A tryptophan on a helix near the target's C-terminus is the most distinctive residue of this site, which also takes in several strands and loops. The target is a CST complex subunit Stn1 N-terminal domain-containing protein from the fungal family Phanerochaetaceae, possibly just one domain of it.

Target sequence: MSHNVNDFAQVVRIDALTTEHVSRKLRIVGRIRLYDAENALVCIADEQDTLLIDISLCLSGFRSFSWLREVNTPLMAIGYLERLDLPQHDDGDVPTLVLRALLIQEQRALDLNVWNRAIDAHKDAEPVSSAA

Starting design, an 89-residue helical minibinder: MFEEVLKAFEAAKNLDEKIRIVFKLIDKFGTDEEYRRIVLGDPHLVFILSQAQLIKDFYKERGDRDAEKLRMLFGDFKHDLKLYLKSQQ

Co-folded model of the target and the binder:
């Protein structure tokens, strides 16, 4: 049985995101830059690279996210990467890639440098990305 | 130690047993500063620890009412353990 098919969230750095990751389930970490509560959007960053997180799916039920307003707090998100094809009525400042999060969590003790080094260390240990 | 965690996790028959394994792992870090230093110095362990903390926080908030997401998080946790153990061979 193929229950060993890799159905896990792929860990990807923000700076490595491309359109090839669209529709994939990803696990991404970044530091909070801005929380737009009205639109359920969080912008996270790793150095100069940013990613918009759509947290609308995470708001079902009563959940408290006071930590989203704490700039620079590390955030982990698990979700599906989507391409945002916005018409011009929203003034094209919105990034073209958005992670539609299934789950978000603050990771206050997480060192992003250690996280990124872990990603590099695992590249050689995960040779299953090519449909073997 | 992580071999034993993986074995116990794979042998666990239900949600509660898996949760207990995750909580026990996290609690061990809080009671042993040397273990914590070793873990933080090894990048492979950051995936395991961050995923364990994620499971703990999610479970404390939702319990087992969202079992589908918990099973997803358990799958990622088991994957992190396997990757770590492969890196130690």
């Amino acid at each position: 049985m193929s229950h060993n098919v890799n159905d896990f969230a792929q860990v990807v750095r923000i700076d490595a995101l491309t359109t090839e990751h669209v529709s994939r389930k990803l696990r991404i970490v970044g530091r909070i830059r801005l929380y737009d509560a009205e639109n359920a959007l969080v912008c996270i960053a790793d150095e100069q690279d940013t990613l918009l997180i759509d947290i609308s799916l995470c708001l079902s039920g009563f959940r408290s996210f006071s930590w989203l307003r704490e700039v620079n707090t590390p955030l982990m998100a698990i979700g599906y990467l989507e391409r945002l094809d916005l018409p011009q009525h929203d003034d094209g400042d919105v990034p073209t890639l958005v992670l539609r999060a299934l789950l978000i969590q603050e990771q206050r003790a997480l060192d992003l440098n250690v996280w990124n080094r872990a990603i590099d260390a695992h590249k050689d240990a995960e040779p299953v990305s090519s449909a073997a | 130690m992580f071999e034993e965690v993986l074995k116990a996790f794979e042998a666990a028959k239900n949600l509660d047993e898996k949760i207990r394994i995750v909580f026990k792992l996290i609690d061990k870090f809080g009671t042993d500063e040397e273990y914590r230093r070793i873990v933080l110095g090894d990048p492979h362990l950051v995936f395991i620890l961050s995923q364990a903390q994620l499971i703990k926080d999610f479970y404390k908030e939702r319990g087992d009412r969202d079992a589908e997401k918990l099973r997803m998080l358990f799958g990622d946790f088991k994957h992190d353990l396997k990757l770590y153990l492969k890196s130690q061979q």

All structures and binding outcomes here are computed, and none has been measured. Each round makes one or two changes to the binder and is compared with the working design, meaning the best one up to that point.

## Round 1: P43L and F47Y

Together, P43L and F47Y are predicted to impair binding, and neither is kept. Both lie in binder helix 4, where P43 rests against target R117 and A118, and F47 sits among target V11, W115, A118, I119 and H122. Leucine adds bulk and tyrosine brings a hydroxyl into largely nonpolar surroundings. Either could be responsible, and the variant has no reliable placement to inspect.

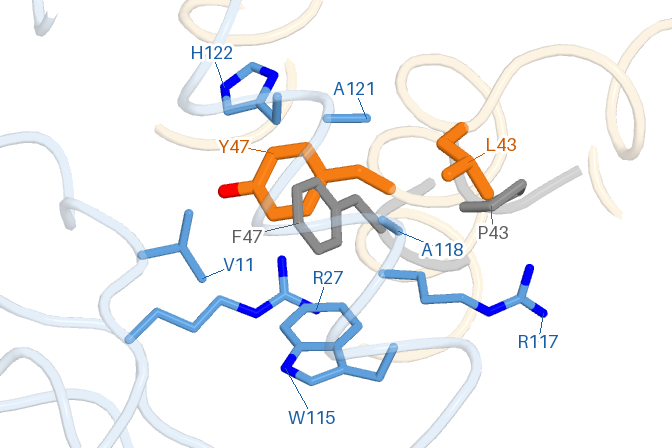
F47Y and P43L near target W115, R117, A118 and H122, with old side chains gray, new ones orange and target residues blue. Each close-up shows one of several predicted models, with close polar atoms joined by dashes; the description keeps to bonds found in a majority of the models.

## Round 2: H79I

H79I is expected to hurt badly and is dropped. In binder helix 5, H79 lies against target F8, a loop residue. With isoleucine the binder cannot be positioned with any certainty. A flat ring may suit the phenylalanine better than a branched aliphatic group does.

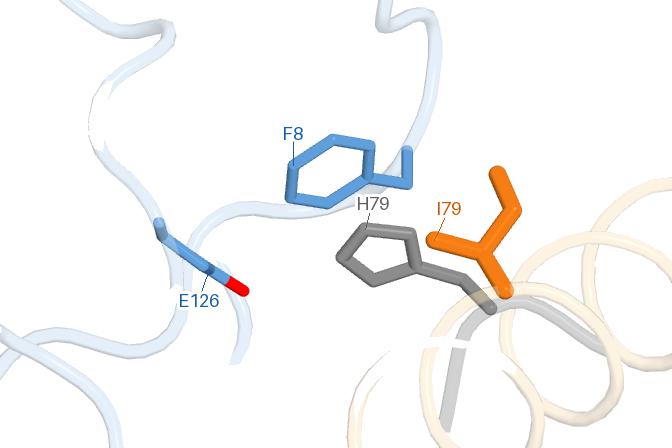
H79I, laid onto the earlier design's pose, with target F8 and E126.

## Round 3: F47A and L83A

The pair F47A and L83A is predicted to destabilize the complex severely, so the working design stands. Binder F47 fills the patch around target W115, and L83 in helix 5 touches target H122. Alanines offer much less nonpolar surface, which may explain why no dependable binding arrangement emerges, but the two losses cannot be separated.

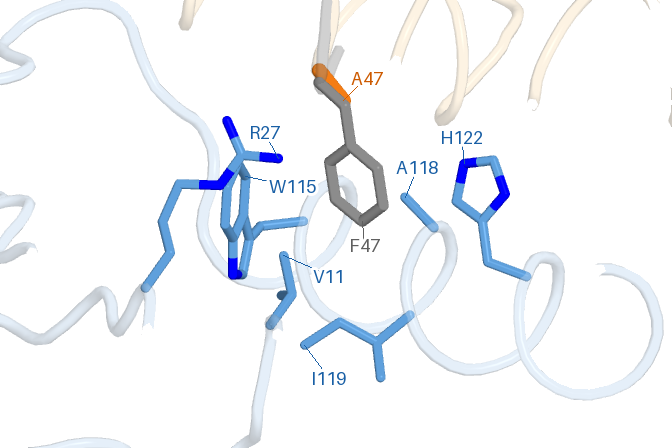
F47A, laid onto the earlier design's pose, with target V11, W115, A118, I119 and H122.

## Round 4: H44F and L73N

Combining H44F with L73N is expected to hurt a great deal, and both are discarded. H44 in binder helix 4 meets target A121 and H122, while L73 in helix 5 meets target L103 on a strand. One position loses its polarity and the other puts an amide where two leucines touched. The variant's placement is uncertain, and either change could be the cause.

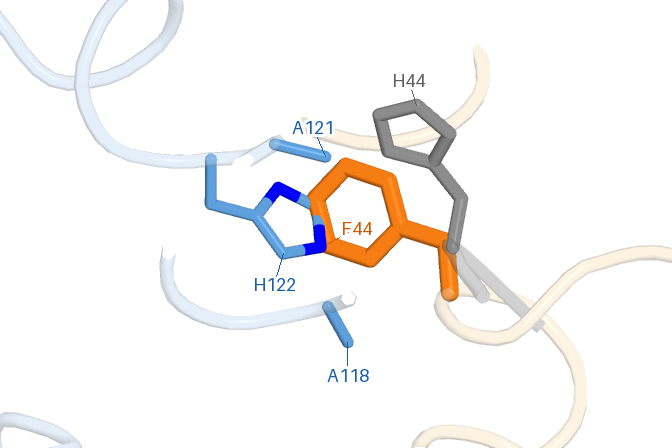
H44F, laid onto the earlier design's pose, with target A118, A121 and H122.

## Round 5: L54S

L54S is predicted to impair binding, and leucine stays. From binder helix 4, L54 covers target L103 and Q105. Serine gives up that cover and hydrogen-bonds to Q105 instead. Elsewhere, binder V46 loses target W115, F47 loses target I119, and Q51 stops hydrogen-bonding to target R27, though D80 gains a hydrogen bond to target H122. The new polar contacts apparently do not repay the lost nonpolar ones.

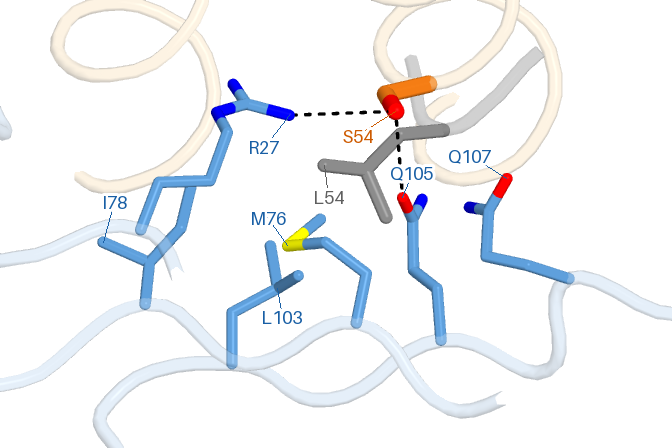
L54S with target M76, I78, L103 and Q105.

## Round 6: E61Q and H79L

E61Q with H79L is predicted to destabilize the complex sharply, and the pair is set aside. Binder E61, in helix 4, forms a salt bridge with target R63 that neutral glutamine cannot make, and H79L removes the ring beside target F8. No trustworthy structure results. This echoes round 2, although here the lost charge may also matter.

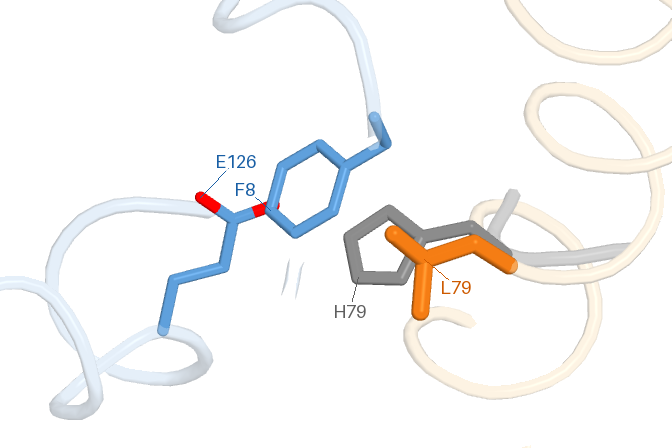
H79L, laid onto the earlier design's pose, with target F8 and E126.

## Round 7: M72I

M72I is expected to hurt and is not carried forward. M72 in binder helix 5 reaches target K25, I78 and L102, whereas isoleucine retains only K25. A new salt bridge from binder D76 to target K25 does not make up the difference. Methionine's longer, flexible chain probably follows this strand surface better.

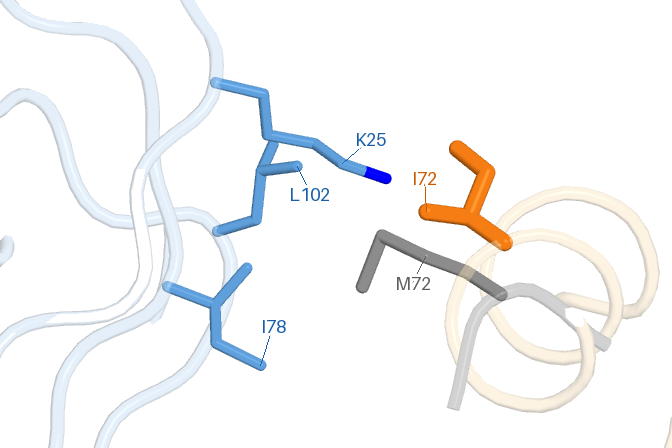
M72I with target K25, I78 and L102.

## Round 8: H44K

H44K is predicted to improve binding greatly and enters the working design. The binder's lysine lies against target A121 and H122, just as the histidine did, so the contacts do not explain the gain. Lysine can offer a hydrocarbon stem to a surface while leaving its charge in water, which may suit this end of the target helix.

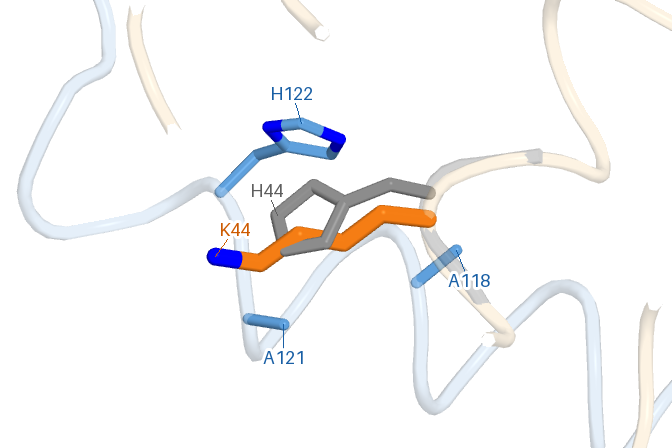
H44K with target A118, A121 and H122.

## Round 9: P43L and F47W

Made together, P43L and F47W are predicted to impair binding heavily, and neither is adopted. Both enlarge binder side chains that face target A118, and the binder no longer settles convincingly on the target. Crowding is plausible, but P43L is shared with round 1, so neither round shows how tyrosine or tryptophan alone would fare at position 47.

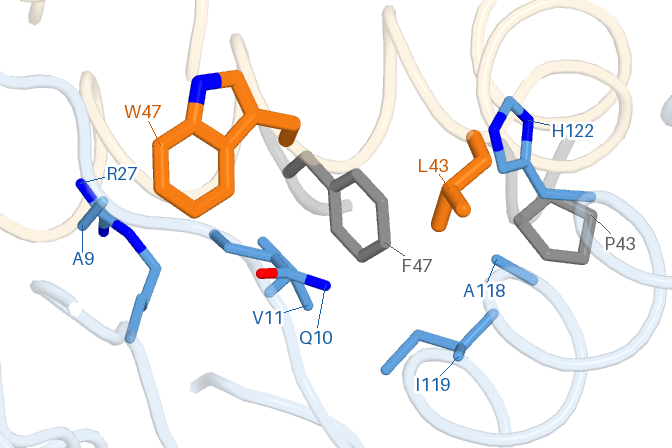
F47W and P43L with target V11, A118, I119 and H122.

## Round 10: L73Y

L73Y is expected to hurt considerably, and the working design keeps its leucine. Binder L73 makes a simple hydrophobic contact with target L103, while the tyrosine variant yields no reliable complex. The larger ring and its hydroxyl may fit poorly where a compact nonpolar group sat.

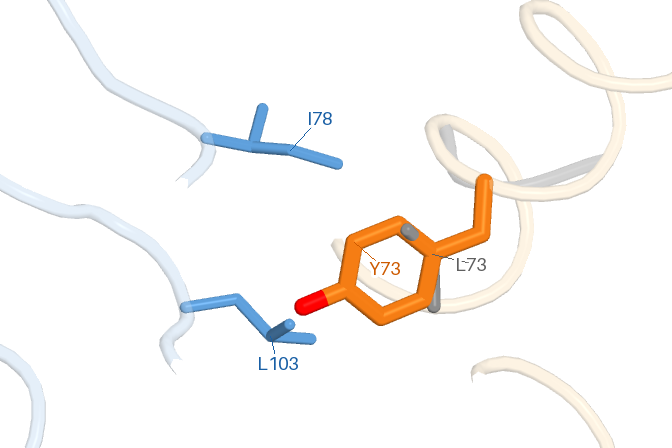
L73Y, laid onto the earlier design's pose, with target I78 and L103.

## Round 11: V46F

V46F is predicted to destabilize the complex strongly and is left out. Like the valine, this phenylalanine in binder helix 4 touches target V114 and W115, but the binder shifts. Its P43, S50 and L54 pick up target A121, W115 and M76 respectively, while D32, Y35 and R36 in its helix 3 all lose target A109. The ring seems to wedge helix 3 away from that loop.

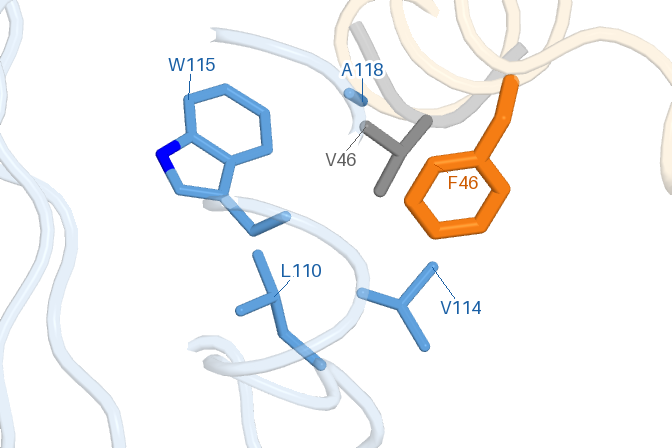
V46F with target L110, V114, W115 and A118.

## Round 12: D76W

D76W is expected to do substantial harm and is not retained. D76 in binder helix 5 nestles against target F8 and A9 and hydrogen-bonds to the A9 backbone. Tryptophan is far bulkier and lacks the carboxylate, and either difference could explain why the variant cannot be placed reliably.

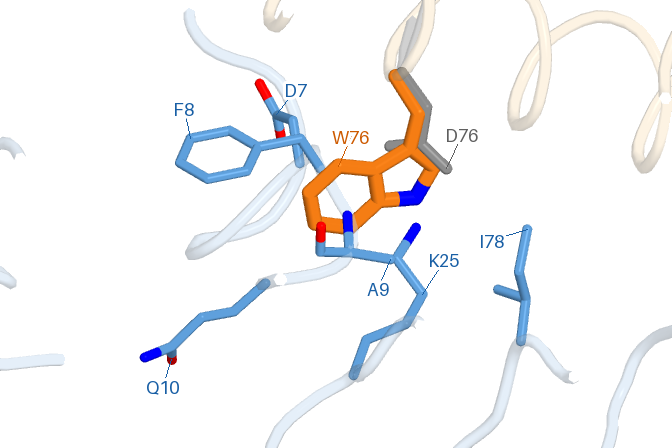
D76W, laid onto the earlier design's pose, with target F8, A9 and K25.

## Round 13: V39T

V39T is predicted to stabilize the complex and joins H44K in the working design. V39 in binder helix 3 leans on target V114, which threonine only grazes. The shape is similar, with a hydroxyl replacing a methyl, but the contacts offer no explanation for the benefit.

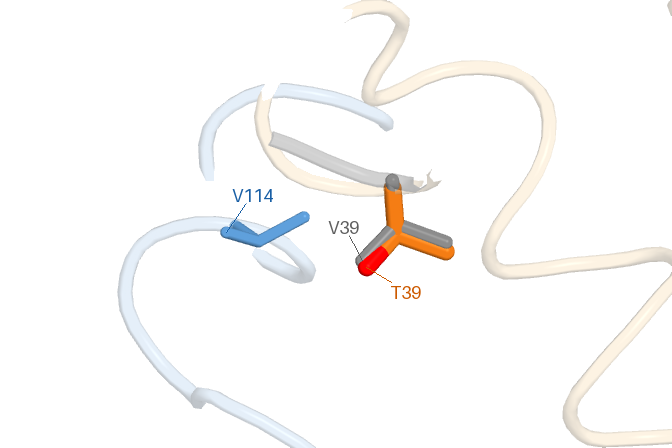
V39T with target V114.

## Round 14: F47L

F47L is predicted to leave binding essentially unchanged, so phenylalanine remains. The binder's leucine keeps target W115 and H122 but lets go of V11, A118 and I119. An aromatic ring therefore appears optional here, and a medium-sized hydrophobic side chain may be enough.

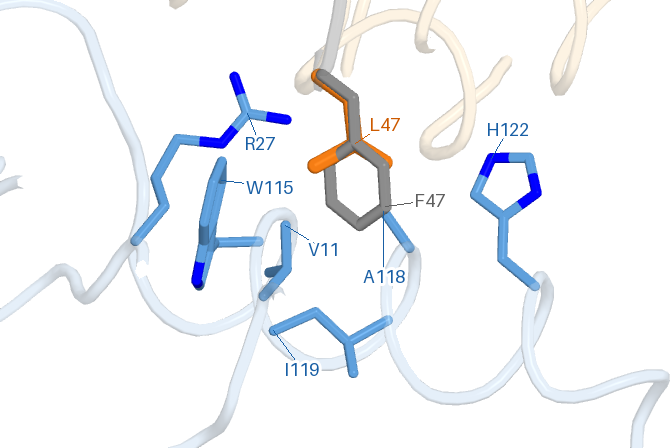
F47L with target V11, W115, A118, I119 and H122.

## Round 15: L54F and G75A

L54F and G75A together are expected to help, and both are carried forward. Binder L54 by now touches target I78, L103 and Q105, and phenylalanine extends that reach to M76 and I104. In helix 5, G75 has no lasting contact, while alanine brushes target D7 and F8. Binder K69 gains target L103, and M72 loses target K25 and I78. Fuller coverage of the strands may help, as may alanine's greater helix preference, but neither change is tested alone.

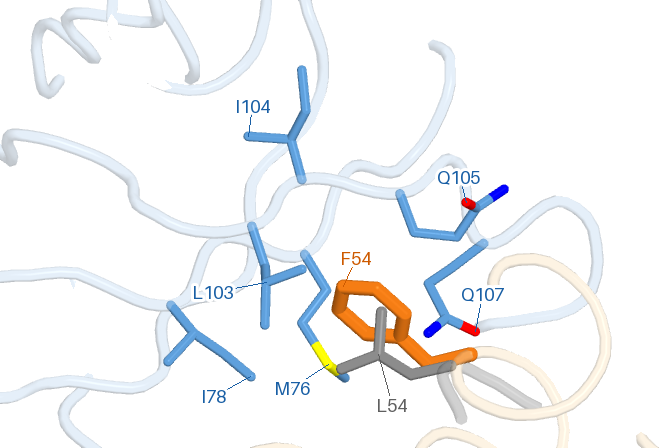
L54F with target M76, I78, L103, I104 and Q105.

## Round 16: V46F

On the updated working design, V46F is predicted to impair binding severely and is again dropped. The ring adds target L110 to the valine's partners, V114 and W115, and binder E61, M72 and D76 gain contacts too. However, binder D32 and Y35 lose target A109, and R36 loses its hydrogen bond to the target R108 backbone. As in round 11, bulk here appears to cost helix 3 its hold.

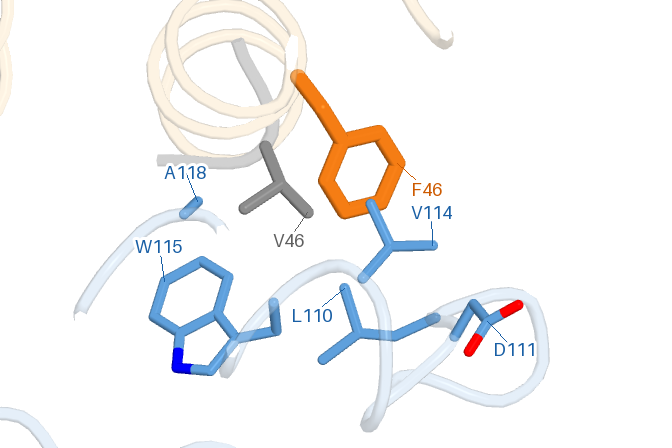
V46F with target L110, V114, W115 and A118.

## Round 17: L73K

L73K is expected to hurt markedly and is not taken up. It puts a charge where the binder's leucine meets target L103, and the resulting complex is too uncertain to read. Along with tyrosine, and asparagine in a paired change, this suggests that position 73 wants a purely nonpolar side chain of about leucine's size.

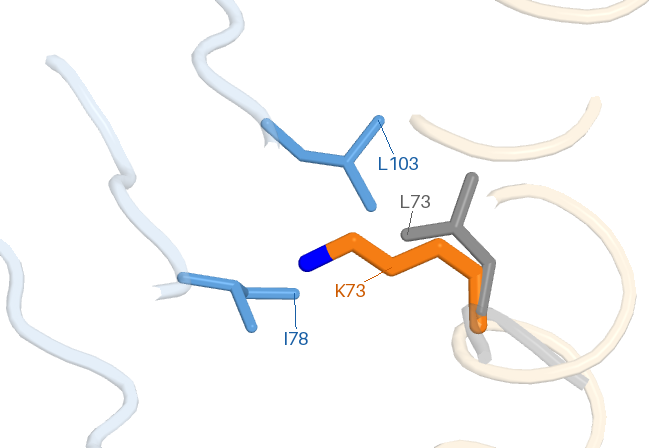
L73K, laid onto the earlier design's pose, with target I78 and L103.

## Round 18: F54L and Y84T

F54L plus Y84T is predicted to destabilize the complex greatly, so neither is kept. Leucine at binder position 54 holds target L103 and Q105 but loses M76, I78 and I104. Position 84 in helix 5 only skims target H122 with either residue. Binder M72 regains target K25 and I78, and K44 gains a backbone hydrogen bond with target H122, while S50 loses one with target Q107 and K69 leaves target L103. The result fits a preference for phenylalanine at 54, though Y84T may contribute.

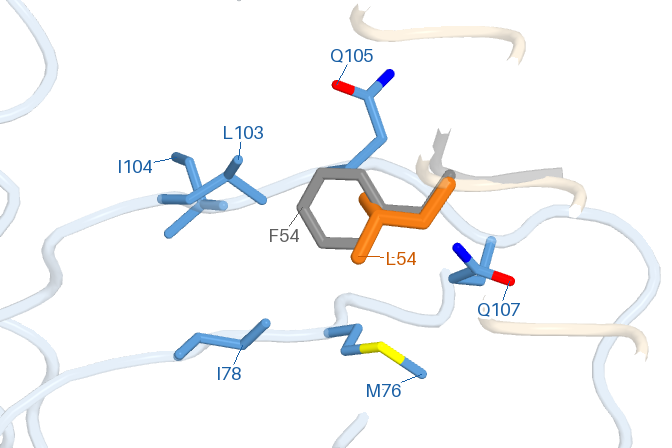
F54L with target M76, I78, L103, I104 and Q105.

## Round 19: A75Y

A75Y is expected to make little difference, and alanine is retained. The binder's tyrosine lies against target D7 and F8, which alanine merely brushes. There is evidently room for a ring in the model, but the extra contact brings no predicted benefit.

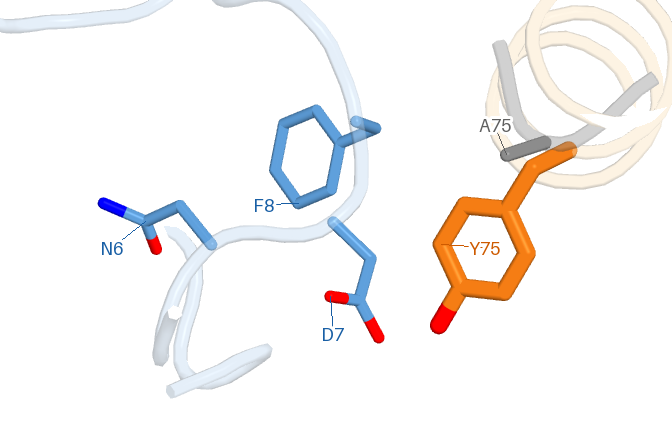
A75Y with target N6, D7 and F8.

## The final design

The best design overall carries V39T, H44K, L54F and G75A. It is predicted to bind much better than the starting design, and its interface is modelled with confidence.

Final sequence: MFEEVLKAFEAAKNLDEKIRIVFKLIDKFGTDEEYRRITLGDPKLVFILSQAQFIKDFYKERGDRDAEKLRMLFADFKHDLKLYLKSQQ

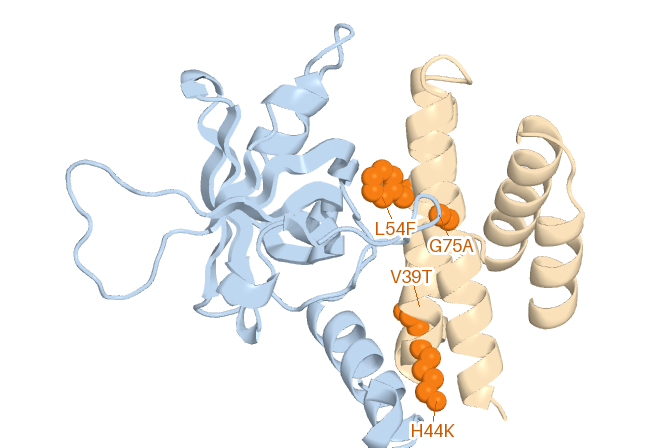
The whole final complex, with the target pale blue, the binder pale orange and the side chains that differ from the start as orange spheres.

## What this target wants

Along the target's W115 helix, the predictions favor a small side chain such as valine at binder position 46, phenylalanine or leucine at 47, and lysine over histidine at 44. Threonine is preferred to valine at 39. Bulk at 46 is best avoided, apparently because it parts binder helix 3 from target R108 and A109. Leucine at 43 appears only in unfavorable pairs, so proline is the safer choice.

On the target strands around L103, the predictions favor nonpolar cover: methionine over isoleucine at binder position 72, leucine at 73, and probably phenylalanine at 54, whose support comes from paired changes. Serine at 54 and tyrosine or lysine at 73 are expected to hurt.

Beside target F8 and A9, the predictions favor binder H79 over an aliphatic replacement and D76 over tryptophan, while position 75 accepts alanine or tyrosine. Binder Q51 and D80 keep polar links to target R27 in the final model, though neither is varied. More contact does not by itself improve the prediction, so added bulk is worth trying mainly where it leaves the rest of the interface in place.